The target is an HK97 gp10 family phage protein from Brucellaceae.

Target sequence: MRSGWLSSTSRADRYRKAYLSRSQQQRHSFSAQTTNRRLQMAKGWYVSNEFKRRLSRLPQKVQKETNKAIEQNADEWVKWSRKLAPVDPEDGIHLRPSIRHYETETGGQVVRAGGEATTRPVKNGQNATFDYATAVEFGTVKMPAQPFFWTAYRLFRDKFGRRRSRAMNKAIKDFNDGK

Starting minibinder sequence: MEPDLEDPKIQKAIDKYARDYAAASSKKEKAKLVAKFKKKMKAIAKEKGYPYSDEYVDILAELVETAMED

Co-folded model of the target and the binder:
């Protein structure tokens, strides 16, 4: 009953259950903002719907010039995110190419990182998968974050706003002046 | 809504460097700020157990410089 005692297995089982319960509670209470940023990075960031609606009511020429500035912002964001991103790991994961932007049907931009190209099965061949881009940006239990995508955005945000506003204001003025 | 997921100490160090860099008027003063920023980032990495790379921090410093232009 002493050394082969099943209570040592029972203690390990209680420990695992307590750990999982605590992780689930923390995940439920903390993860909403983090989940939104993970989804935004993976599915794509785009200018706010409010801005898109306001822009769509302006003359086509103003929309075109404003969208050029938005594309310049997307280019700069992708360029610097790629520079901050770590080199690709073994296994042919291509993190830097997964950081990209492209034009939408409305002439705006989508900016994103990660996705299927950076997603791999978890160790041991389980059904679970992880996205290496997400693990790098947000960190894991075992690794601190090495952010590249949202750090670049945060630092460039004011410059991006100024560039967009200057371009739109100039385009409105040019339209009003018959240019 | 803009989420913020970086370590607050790292964010504060970056933000202080950005403010100080934007206020600096000479190349010599800016070079001192870059050196101070790198030292601070290395200390935070040691304290928190983060991987540290001079190359990463150099790129980050260039990014801040570029972001403060215009």

All structures and binding outcomes here are computed predictions, and none has been measured.

How would binding to the target shift if the binder took on E2G/L63A? It would probably strengthen. In the binder's third helix, Leu63 rests against target Trp80, Leu84, Ala152, Leu155 and Phe156, while Ala63 keeps only Trp80 and Phe156. Gly2 grazes target Ala145 and Gln146, where Glu2 has no lasting partner. The binder shifts, bringing its Leu5 against target Arg154. Smaller side chains may let it settle better, though neither mutation is tested alone. This candidate becomes the template for further mutations.

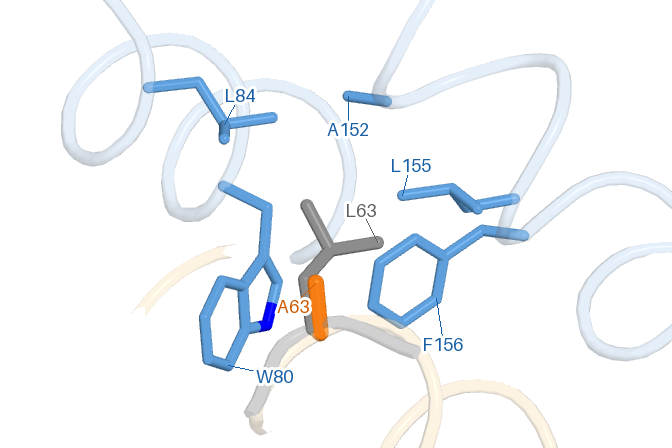
L63A beside target Trp80, Leu84, Leu155 and Phe156, with the old side chain gray, the new one orange and target residues blue. Here and below, any dashes link polar atoms that lie close in one sampled model; some don't hold up in repeat predictions, and the text doesn't count them.

Which better describes the T66A/A67D candidate: a stronger binder than the template, or a weaker one? A much weaker one, by prediction. In the third helix, Thr66 touches target Trp80 and Phe156, and Ala67 also meets Phe156. The candidate cannot be placed reliably on the target. A charge beside an aromatic ring may be costly, as may trimming the threonine.

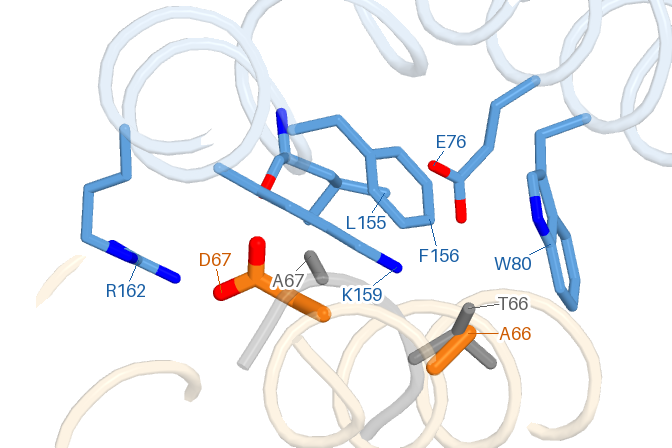
T66A/A67D with target Trp80, Phe156, Lys159 and Arg162.

May I ask whether A67D/E69I is bad news for binding? Yes, the prediction is very bad news. The template's Glu69, in the binder's tail, forms a salt bridge with target Lys159, which isoleucine cannot do. No dependable bound structure emerges. Aspartate at binder position 67 is again a suspect, but again it has company.

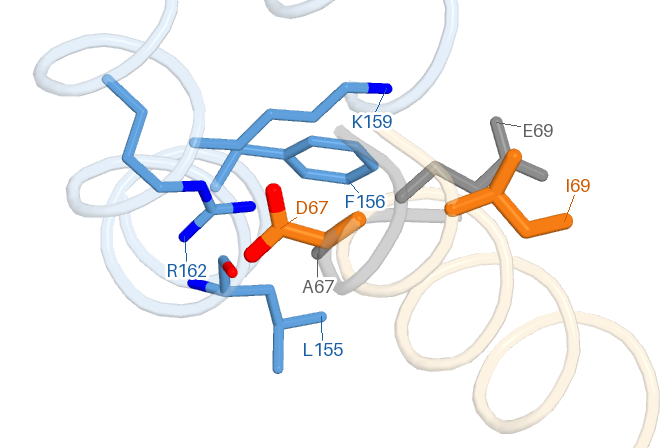
A67D/E69I laid onto the template's pose, near target Phe156, Lys159 and Arg162.

Any binding penalty from E6Q/Q11Y? None is predicted, and no bonus either. Binder loop position 6 has no stable contact with either side chain. In the first helix, Gln11 only brushes target Arg154, whereas Tyr11 lies against it and forms a hydrogen bond as the binder shifts. The added contact brings no evident net gain, so the template stays.

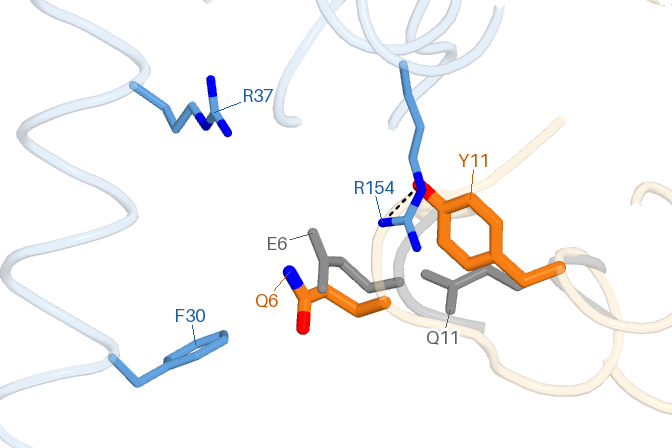
E6Q/Q11Y with target Phe30, Arg37 and Arg154.

Which word fits the A67Y candidate's predicted binding: stronger or weaker? Weaker, by a wide margin. Binder Ala67 sits against target Phe156, and its backbone hydrogen-bonds to target Arg162. Tyrosine alone is enough to leave the binding arrangement uncertain, which suggests that the helix lies too close to the target here to admit a ring.

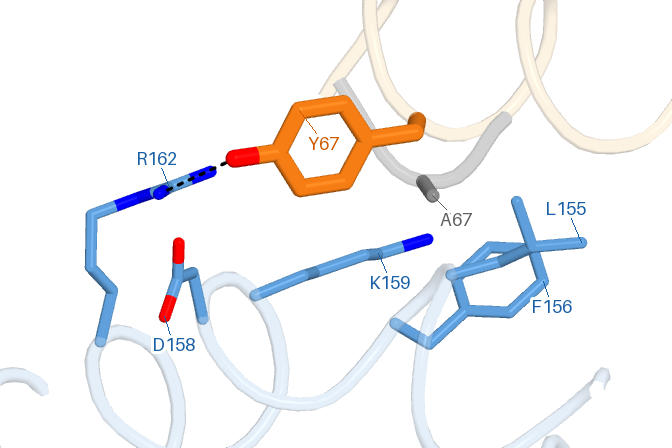
A67Y with target Leu155, Phe156, Lys159 and Arg162.

How would binding shift with L5F/I59L? It would probably hold level. Binder loop residue Leu5 contacts target Thr151 and Arg154, and Phe5 adds Leu155. In the third helix, Ile59 fits against target Trp80, Lys83 and Leu84, which Leu59 merely skims. The gain and loss may cancel, and neither mutation is kept.

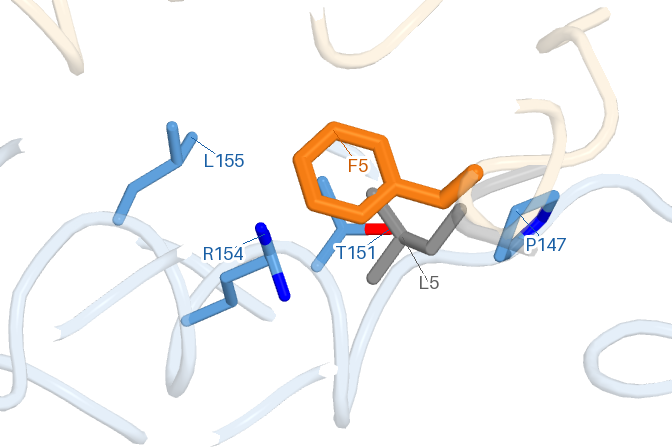
L5F near target Thr151, Arg154 and Leu155, with the old binder laid onto the new pose.

Is the E6G/I59Y candidate a stronger binder than the template, or a weaker one? A stronger one, as modelled. Unlike the unengaged Glu6, Gly6 forms a backbone-to-backbone hydrogen bond with target Ala145, perhaps because glycine lets the loop bend more freely. Tyr59 meets target Trp80 and Lys83 more lightly than Ile59 does.

As the binder shifts, its Gln11 gains hydrogen bonds to target Thr151 and Arg154, which its Leu5 leaves, and its Tyr56 bonds to the backbone of target Leu84. These polar links may explain the gain, but the credit belongs to the pair. This is the new template.

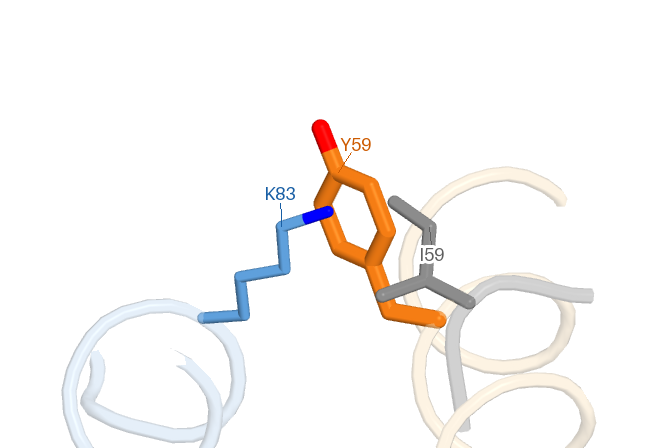
I59Y near target Lys83, with the old binder laid onto the new pose.

Is K12L/A67W bad news for binding? Yes, it is expected to be very bad news. Lys12, in the binder's first helix, has no regular target partner, while Ala67 nestles against target Leu155 and Phe156. The candidate finds no convincing placement. Crowding by tryptophan is the likelier cause, given A67Y.

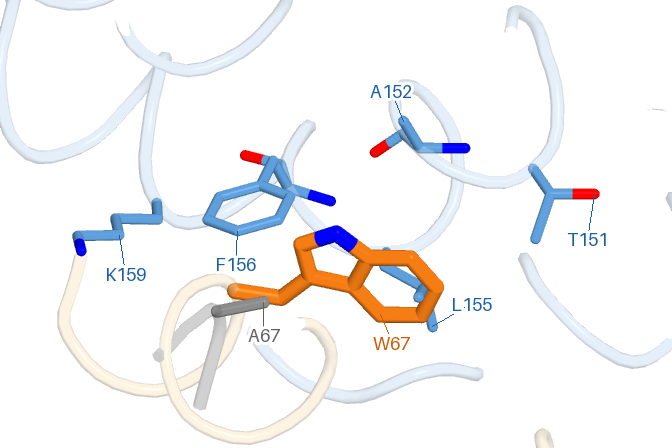
A67W laid onto the template's pose, near target Ala152, Leu155 and Phe156.

Any binding penalty from L5F/A22Y? Yes, a predicted penalty. Binder Leu5 lies on target Gln146 and Pro147, but Phe5 meets target Arg37, Phe138 and Trp150 in a different binding arrangement. First-helix position 22 has no consistent contact before or after. L5F appears in an earlier neutral pair, so it cannot simply take the blame.

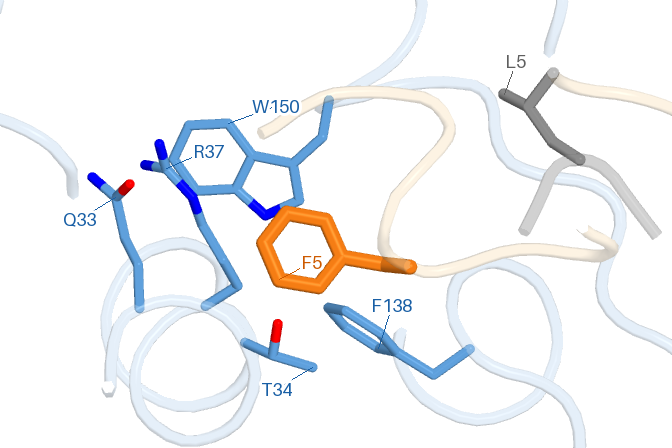
L5F near target Arg37, Phe138 and Trp150, with the old binder laid onto the new pose.

Pick the word for the K12M/D15S candidate's binding: stronger or weaker? Far weaker, in the prediction. Binder position 12 remains unengaged, but Ser15 gives up the first helix's salt bridge from Asp15 to target Arg154. The binder moves, also losing the bonds from its Gly6 and Gln11 to target Ala145 and Thr151. The charge pair plausibly anchors this region, although D15S is not tested alone.

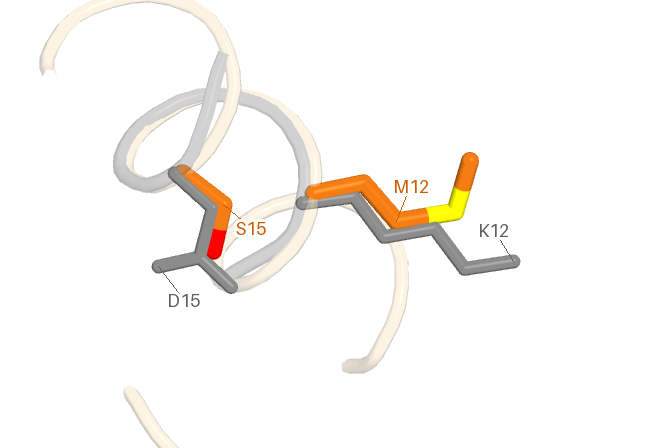
K12M/D15S, with the old binder laid onto the new pose and no target residue close enough to draw.

What would happen to binding if the binder took on A18Q? It would likely weaken. Ala18, in the first helix, lightly touches target Leu155, while Gln18 finds no settled contact. The binder shifts, and its Gly6 and Gln11 again let go of target Ala145 and Thr151. The longer side chain may not fit the template's arrangement.

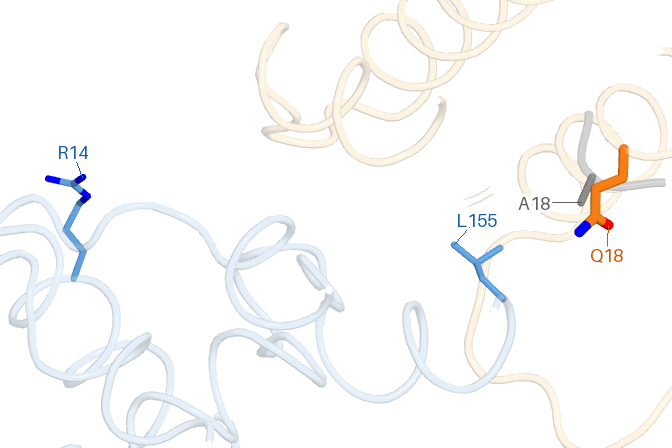
A18Q with target Arg14 and Leu155.

Does Y56V/E62Q make a stronger binder than the template, or a weaker one? A far weaker one is predicted. In the third helix, Tyr56 both leans on target Leu84 and hydrogen-bonds to its backbone. Valine, short and without a hydroxyl, hardly reaches it. Gln62 preserves Glu62's contact with target Trp80, so losing the tyrosine seems the larger problem, though the lost charge could matter too.

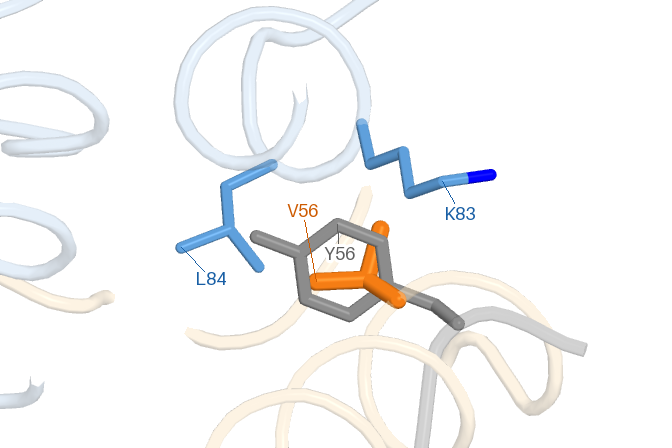
Y56V with target Lys83 and Leu84.

Would D4N be bad news for binding? No, it is predicted to be good news. Neither Asp4 nor Asn4, in the binder's opening loop, holds a contact with the target. The mutation removes a negative charge, but the contacts do not explain the gain. This candidate becomes the template.

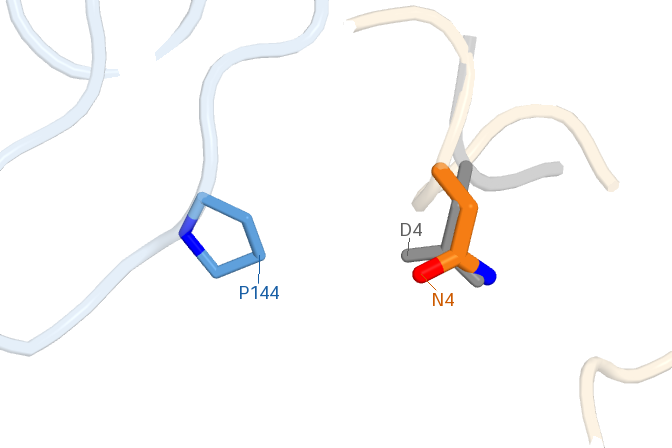
D4N with target Pro144.

Any binding penalty from A22S? None is computed, nor any bonus. Alanine and serine both lack a stable target partner at this first-helix position, so the added hydroxyl presumably has little to do. The template keeps Ala22.

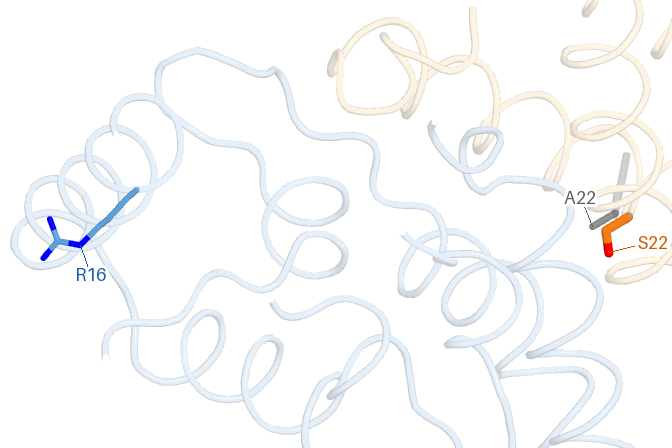
A22S with target Arg16.

Stronger or weaker: which fits the Q11M/E62D candidate? Much weaker, as modelled. Binder Met11 touches target Arg154 but cannot replace Gln11's hydrogen bonds to it and Thr151. Binder Asp62, like Glu62, rests on target Trp80. The binder's Gly6 and Ile14 lose target Ala145 and Leu155, and new backbone bonds from its tail to target Arg162 and Arg166 apparently do not compensate.

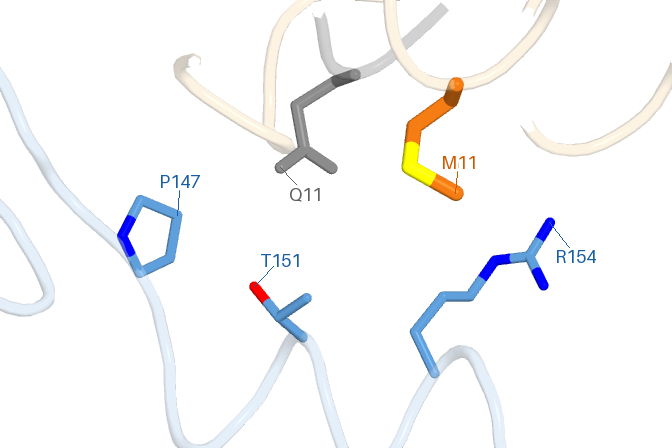
Q11M with target Pro147, Thr151 and Arg154.

How would binding shift with Q11M alone? It would likely weaken sharply. Methionine again trades two hydrogen bonds for simple contact with target Arg154. The binder moves, and its loop loses target Ala145, Gln146 and Pro147. Q11M thus suffices for a large predicted loss without E62D, probably because this site needs a hydrogen-bonding side chain.

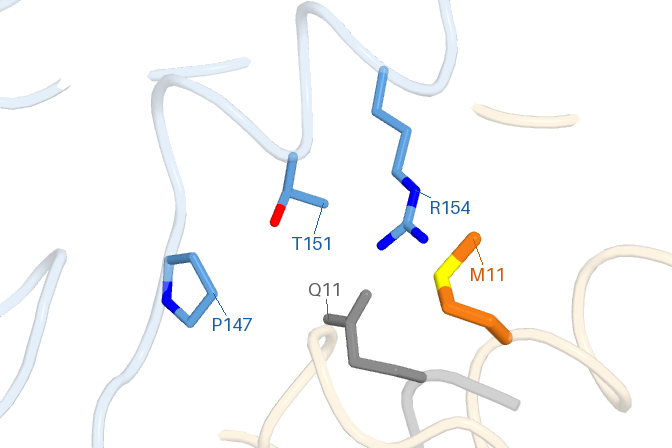
Q11M on its own, beside target Pro147, Thr151 and Arg154.

The best design carries E2G/D4N/E6G/I59Y/L63A and is predicted to bind far better than the start, with a confidently modelled interface.

Its sequence is: MGPNLGDPKIQKAIDKYARDYAAASSKKEKAKLVAKFKKKMKAIAKEKGYPYSDEYVDYLAEAVETAMED

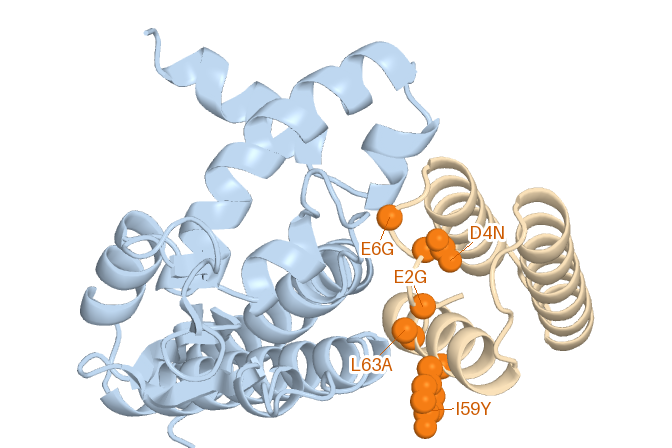
The whole final complex, with the target pale blue, the binder pale orange and side chains that differ from the start as orange spheres.

What does this target want from a binder? The predictions favor polar partners for target Thr151 and Arg154, supplied by the binder's hydrogen-bonding Gln11 and acidic Asp15, with nonpolar Ile14 against target Leu155. On the binder's third helix, they favor Tyr56 reaching the backbone of target Leu84, and small residues, Ala63 and especially Ala67, facing the target's Trp80, Leu155 and Phe156 patch. In the binder's loop, they favor Leu5 on target Gln146 and Pro147, Gly6 bonded to target Ala145, and a neutral Asn4.

They argue against bulk, and probably charge, at binder position 67, glutamine at 18, and replacements that strip the polar links from positions 11, 15 or 56.